Client: A tryptophan on one of the target's later helices stands out among the leucines of this site. The target is an ArsR/SmtB family transcription factor from Agathobaculum desmolans, possibly just one domain of it.

Target sequence: MDCTENCLALAQGFAKERELLWALGEQTRQQVFLVLLEQEDQTGGLRVGEIAQRTHLSRPAVSHHLRILRQTGVVRLRKTGTKSYYSMNAETAVWDDLYDLLGRVCAVVHRAREKGAEKWT

Starting minibinder, 64 residues: SVFRRASRAARRASRNRRAILRFLRSDEFQRLQREMREEGRDSGAGEMLAKLLFAALVLAYLFQ

In silico complex, binder last:
Amino acid sequence: MDCTENCLALAQGFAKERELLWALGEQTRQQVFLVLLEQEDQTGGLRVGEIAQRTHLSRPAVSHHLRILRQTGVVRLRKTGTKSYYSMNAETAVWDDLYDLLGRVCAVVHRAREKGAEKWT
Amino acid sequence: SVFRRASRAARRASRNRRAILRFLRSDEFQRLQREMREEGRDSGAGEMLAKLLFAALVLAYLFQ
Repeated sequence: MDCTENCLALAQGFAKERELLWALGEQTRQQVFLVLLEQEDQTGGLRVGEIAQRTHLSRPAVSHHLRILRQTGVVRLRKTGTKSYYSMNAETAVWDDLYDLLGRVCAVVHRAREKGAEKWT
Repeated sequence: SVFRRASRAARRASRNRRAILRFLRSDEFQRLQREMREEGRDSGAGEMLAKLLFAALVLAYLFQ
């Protein structure tokens, strides 16, 4: 019975990734992130005004969401002269950490299903 | 035949990425997100499941 160890590990992973899930979980902020995900680096990023136009959000709101997303590492800023370009960061280890968390969640569910099946045999 | 096989895999990956993005933008997904957040007796659990679903789909997109 490793439920206690698995639950503790899941809780610790959850605490570590809580800020990422919070940042990616807000519905309006997801719209900003999806615009960047769709663009996917063919262009070197988008400026705040371009993102605001595509999301129908104000420029201050977009800047606010971009600041939060940058703090997690999943969005990066590139400055060229006076212009700021934002893009999705697909290479950050943050995505690998999130993948590992979801794998642990799946393992917990899998073990629970196995115990349920054993009970009924 | 190697070039044809590699090109076919690339087109399949591109189709999968577009499908995932299309679903993430869809009214169906927004409705599911809202229902997960509103369902049950504890908004904390529904909120977390909604966040995890979004994160999982983003990862599926990235790993195509």

How does the binder meet that tryptophan?

Consultant: The binder's fourth helix lays V58, L59 and L62 against it, at target W95, while the second helix reaches target E38 and E40. Every structure and binding effect here is computed, not measured. Each round mutates the best design so far, the incumbent, and is compared with it.

Client: What comes of Q33E, F54Q, V58I and L62G together?

Consultant: The calculation strongly disfavors them and finds no reliable placement for the binder. In the incumbent, F54 rests on target L24, Q30 and L34, V58 on F33 and W95, and L62 on M88 and W95. Polar glutamine and a side-chain-free glycine plausibly strip away nonpolar contact, though no single mutation can be blamed.

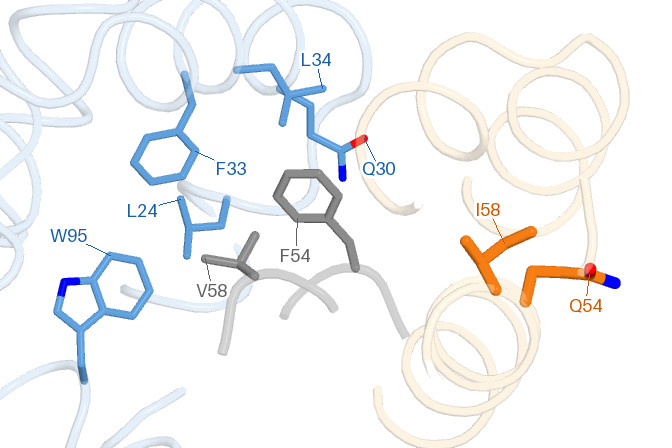
F54Q and V58I overlaid on the earlier pose near target L24, Q30, F33, L34 and W95, with old side chains gray, new ones orange and target residues blue. Dashes in these pictures mark polar contacts in a single prediction; the text goes by what most predictions agree on, which may be fewer bonds.

Client: And L52P with F54I?

Consultant: Also strongly disfavored, with no trustworthy pose. Binder L52 normally touches target L21. Proline there may distort the fourth helix, while isoleucine lacks the broad ring of F54. Either could be responsible.

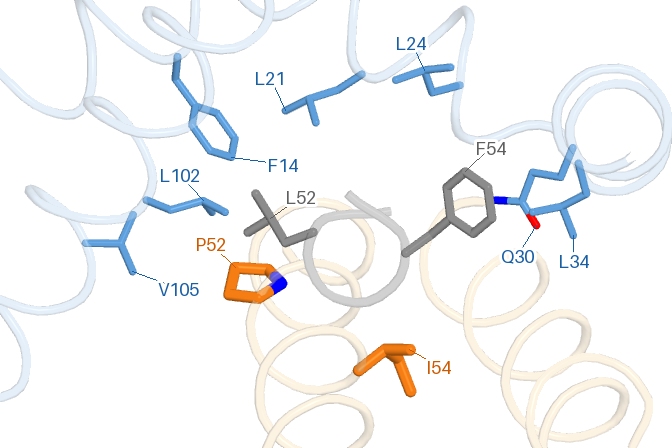
L52P and F54I overlaid on the earlier pose near target L21, L24, Q30 and L34.

Client: How do K51Q and Y61A fare?

Consultant: The pair is disfavored. Binder Q51 keeps the lysine's contact with target G25 and adds target L21. However, Y61 lies against target L37 and E40 and hydrogen-bonds to the L37 backbone, and alanine loses all of that. Binder R17, L21 and R25 gain contacts nearby, apparently too little to compensate.

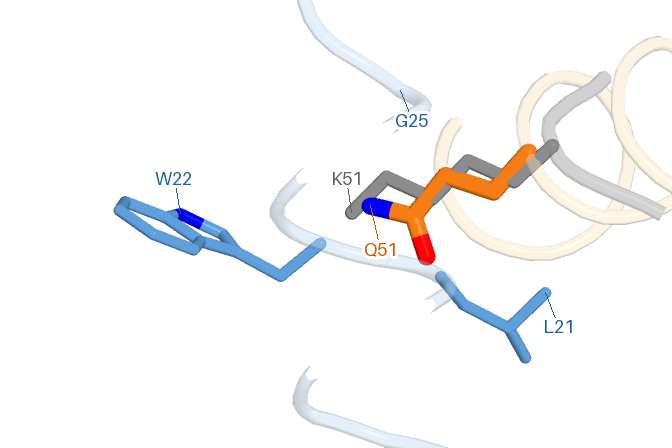
K51Q beside target L21, W22 and G25.

Client: What about M48R alone?

Consultant: The calculation disfavors it, and the binding mode becomes uncertain. M48, on the fourth helix, only grazes target F14 and L21. Both are nonpolar, so a charged arginine probably makes a poor neighbor.

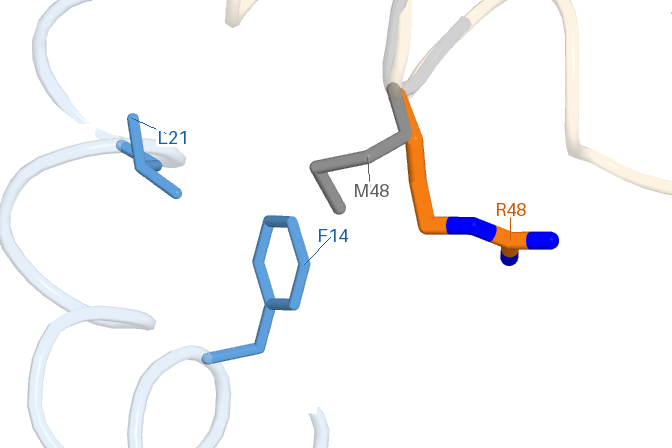
M48R near target F14 and L21.

Client: Next is R17E.

Consultant: That is heavily disfavored, and no dependable pose emerges. Binder R17 forms a salt bridge with E40 in a target loop. Glutamate would turn that attraction into repulsion, the likely cause of the drop.

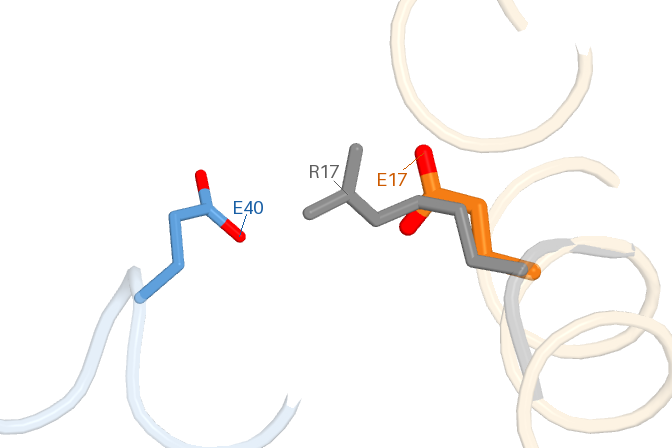
R17E beside target E40.

Client: What does F63K do?

Consultant: The calculation is essentially indifferent, so the incumbent stays. Near the binder's end, lysine leans on target Y99 as phenylalanine does, presumably through its hydrocarbon stem. Binder A55 loses touch with target L98, at no evident cost.

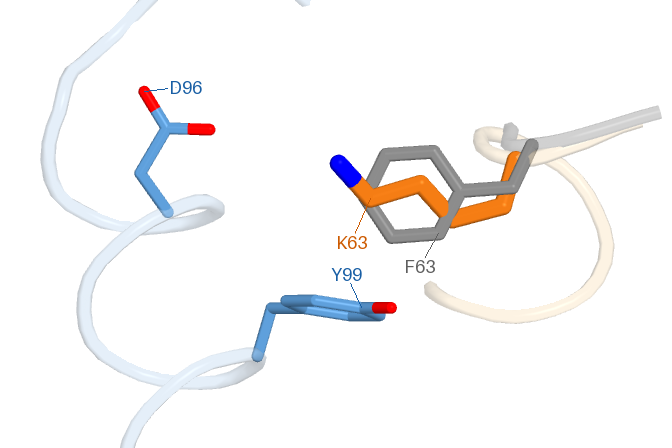
F63K near target D96 and Y99.

Client: And R25H plus A55R?

Consultant: They are strongly disfavored, leaving the binder without a credible pose. Binder R25 has a salt bridge to target E38, which a shorter, mostly neutral histidine is unlikely to keep. A55 sits against target L98, where arginine would bring bulk and charge. The two effects cannot be separated.

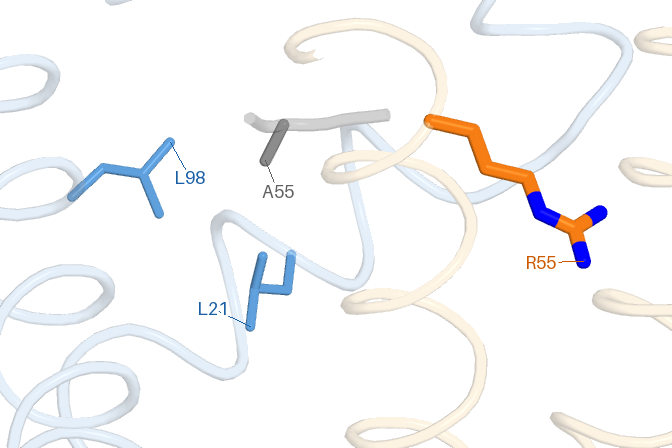
A55R overlaid on the earlier pose near target L21 and L98.

Client: How about L21M with K51Q?

Consultant: The calculation favors this pair, and both mutations enter the incumbent. Binder L21 touches only target E38, whereas the longer, flexible methionine also reaches L34 and L37. Q51 trades target G25 for target L21. Binder L62 gains target L37, although A55 loses L98 and Y61 loses its backbone hydrogen bond. Wider nonpolar contact is a plausible explanation, but neither mutation is tested alone.

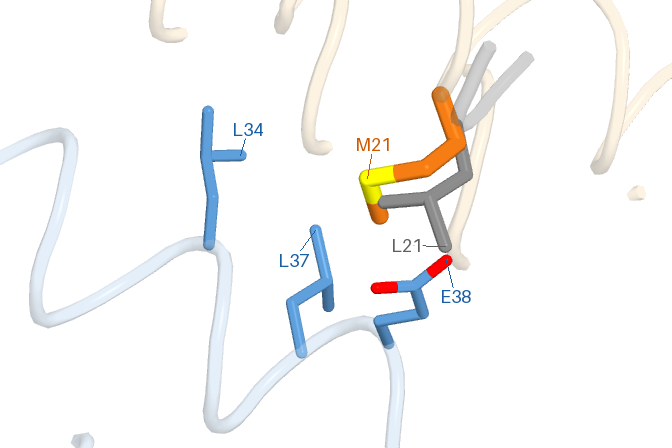
L21M beside target L34, L37 and E38.

Client: What happens with M48L?

Consultant: It is favored and carried forward. M48 has no persistent contact in the incumbent, while leucine settles against target F14. Together with the arginine result, this suggests the spot suits a compact nonpolar side chain.

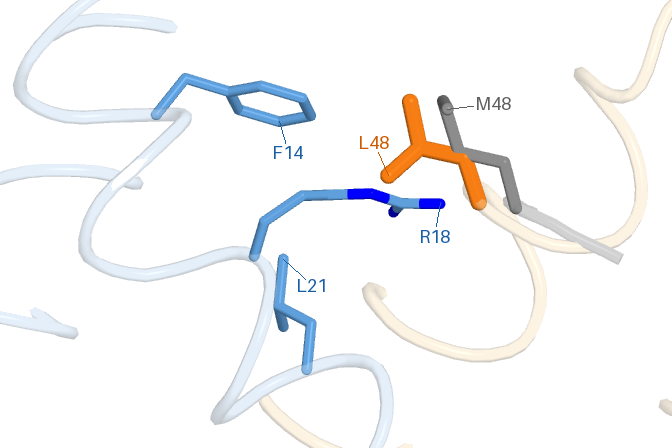
M48L near target F14, R18 and L21.

Client: Now F29L, R34F, A55L and Y61F.

Consultant: The calculation strongly disfavors the set. Binder positions 29 and 34, on the third helix, lose faint contacts with target Q30 and Q27. F61 still touches target L37, and L55 adds target L24 to L98. Binder L62 gains M88, but M21 loses target L34, and both Q51 and L52 lose target L21. Extra bulk at 55 may push its neighbors away, though any of the mutations could contribute.

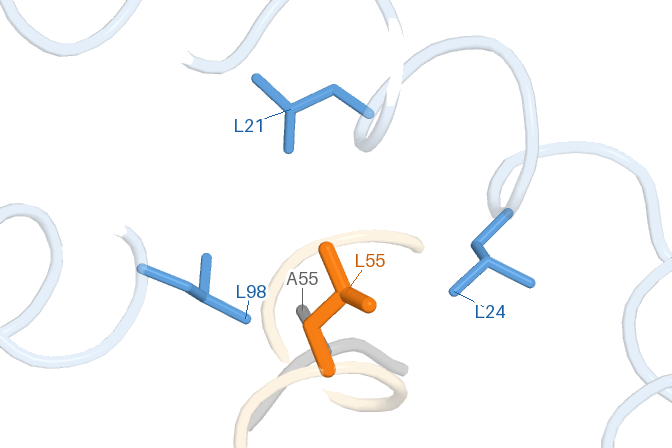
A55L among target L21, L24 and L98.

Client: What of L52W with A55G?

Consultant: That combination is disfavored. Tryptophan keeps the leucine's contacts with target L21 and L102 and adds F14, L98 and L101. Yet G55 gives up L98 and merely brushes target L21, and binder L59 loses W95. The large ring may shift the helix, or glycine may loosen it. A wider reach at one position does not ensure a better design.

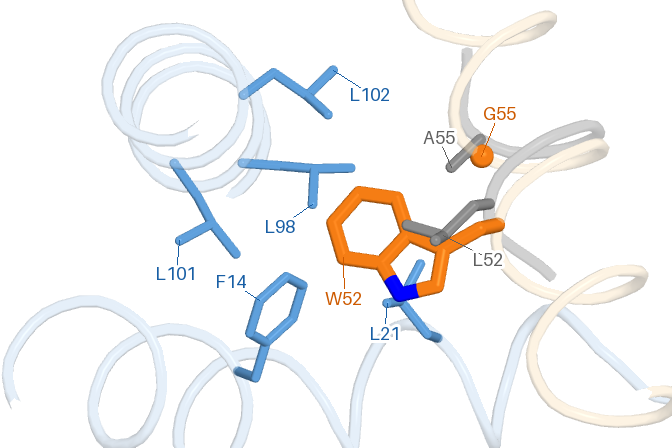
L52W and A55G near target F14, L21, L98, L101 and L102.

Client: And Q51I with F54H?

Consultant: They are strongly disfavored, with no convincing pose. In the incumbent, Q51 touches target L21 and G25, and F54 nestles among target L24, Q30, F33 and L34. Histidine keeps a ring but is smaller and more polar, which probably suits that surface poorly. Isoleucine, less comfortable in a helix than glutamine, may share the blame.

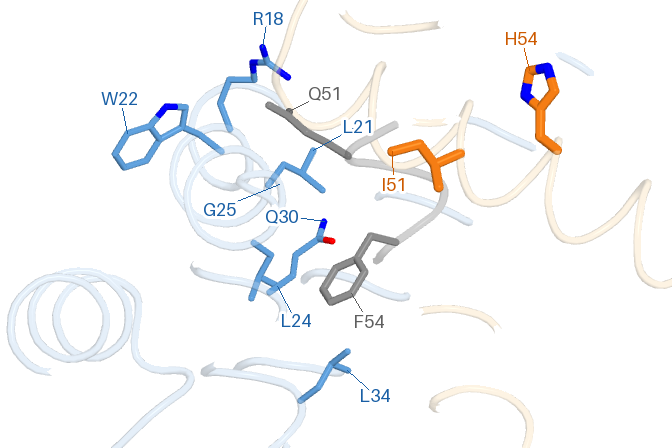
F54H and Q51I overlaid on the earlier pose near target L21, L24, G25, Q30 and L34.

Client: How do F29M, E47D, L52M and L62F turn out?

Consultant: The calculation disfavors them. Binder M52 adds target F14 to L21 and L102, while positions 29 and 47 lose marginal contacts with target Q30 and G25. The clearest loss is at 62, where leucine fits against target L37 and W95 but phenylalanine only skims A90. The rigid ring may not fit there, although it is not tested alone.

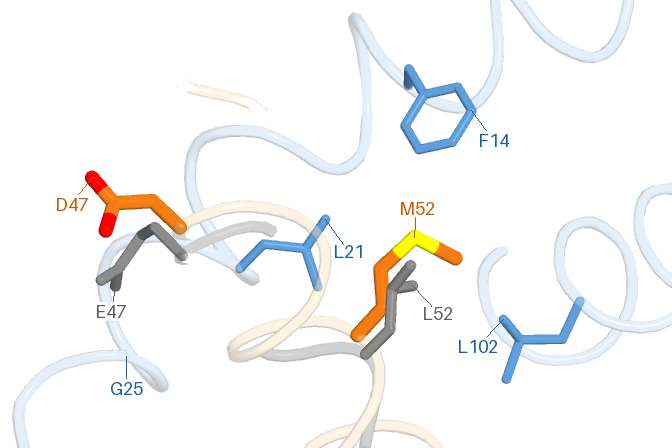
L52M and E47D near target F14, L21, G25 and L102.

Client: What about Q30L and F54T?

Consultant: This pair is heavily disfavored. Binder position 30 touches target Q27 either way. T54 hydrogen-bonds to target Q30 but abandons target L24, F33 and L34. A small polar side chain seems a poor exchange for the ring's nonpolar coverage.

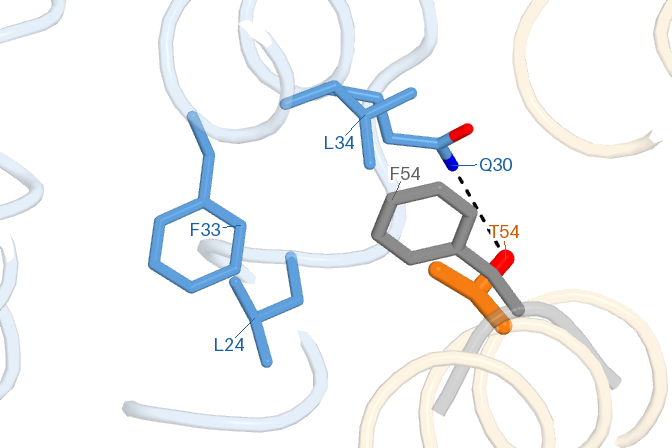
F54T near target L24, Q30, F33 and L34.

Client: Next come N16S and A19G.

Consultant: The calculation favors them, and both join the incumbent. Binder position 16 lies in a loop and 19 in the second helix. Neither has a lasting contact with the target before or after, so the contacts do not explain the gain.

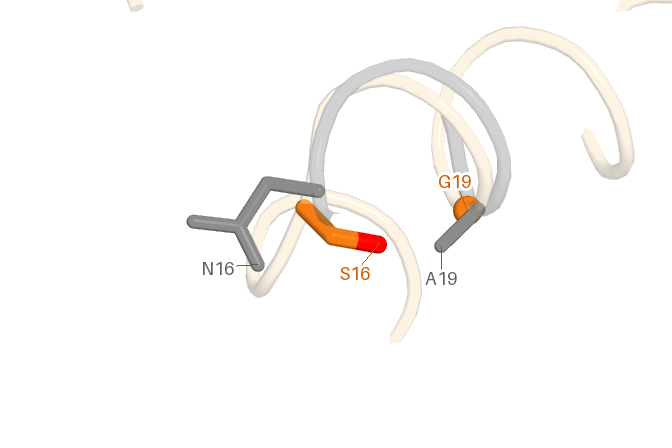
N16S and A19G, with no target residue close enough to draw.

Client: And V2A, R17K, A56G and F63L?

Consultant: These are favored too, and all are kept. Binder K17 preserves the salt bridge to target E40, L63 still rests on Y99, position 56 still only grazes L102, and position 2 stays clear of the target. Nothing in those contacts accounts for the improvement, though lysine appears to be an acceptable partner for E40.

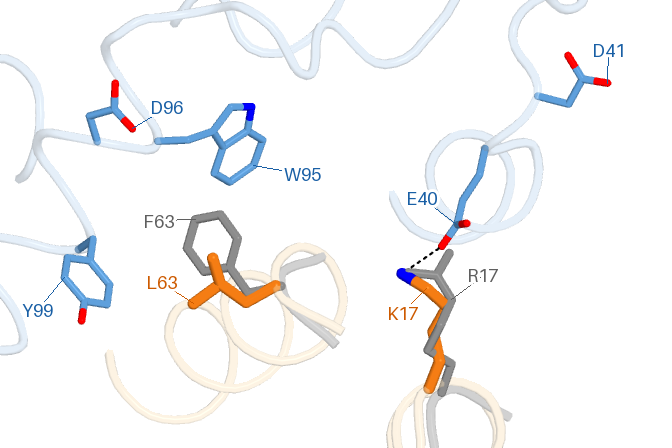
F63L and R17K near target E40, D41, W95, D96 and Y99.

Client: What do Q33L and L59F bring?

Consultant: The calculation has no real preference, so neither is adopted. Binder F59 adds target W95 to L98, Y99 and L102, while position 33 loses a faint contact with Q27. Binder Q30 gains contact with target Q27 and a hydrogen bond to target Q30, but A55 loses L98. Gains and losses may simply cancel.

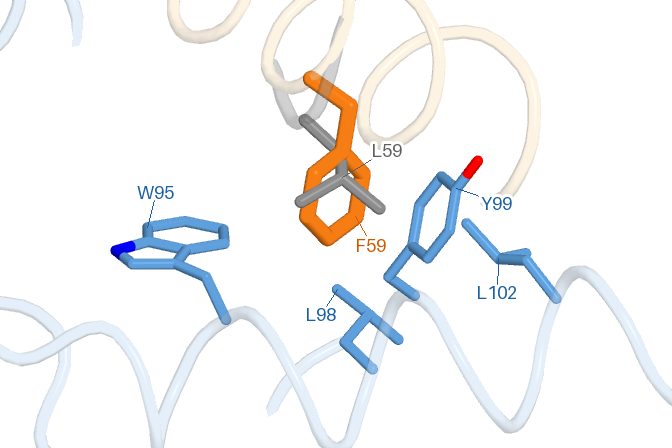
L59F among target W95, L98, Y99 and L102.

Client: Which design is best overall?

Consultant: The incumbent carrying V2A, N16S, R17K, A19G, L21M, M48L, K51Q, A56G and F63L. The calculation strongly favors it over the start and predicts its interface with confidence.

Final sequence: SAFRRASRAARRASRSKRGIMRFLRSDEFQRLQREMREEGRDSGAGELLAQLLFAGLVLAYLLQ

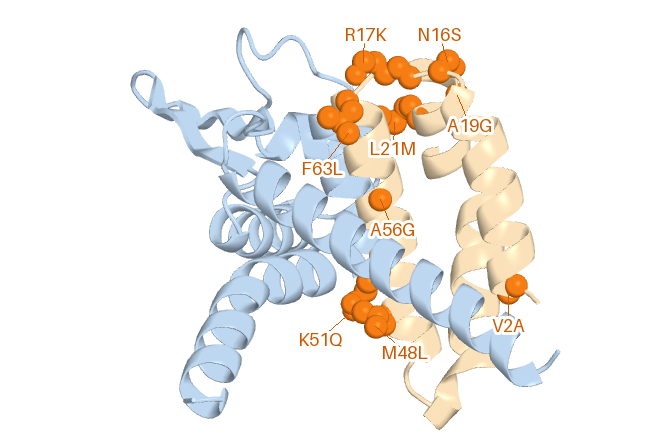
The final complex, with the target pale blue, the binder pale orange and side chains that differ from the start as orange spheres.

Client: So what does this target want from a binder?

Consultant: The predictions favor a nonpolar face on the fourth helix. It has phenylalanine at 54 against target L24, Q30, F33 and L34, valine at 58 and leucine at 62 against L37 and W95, and leucines at 52 and 59 along the stretch from target L21 to L102. They also favor alanine at 55 beside target L98 and a ring at 61 over L37. Much of this rests on combined mutations, though every variant replacing F54 is strongly disfavored. Leucine at 48 has support from a single mutation, while 63 tolerates varied side chains.

On the second helix, the predictions favor a positive charge at 17 for target E40, with arginine at 25 for E38 and methionine at 21 across L34 and L37. They argue against an acid at 17 or arginine at 48 and, less directly, against polar residues at 54, proline at 52, bulk at 55, and glycine or phenylalanine at 62.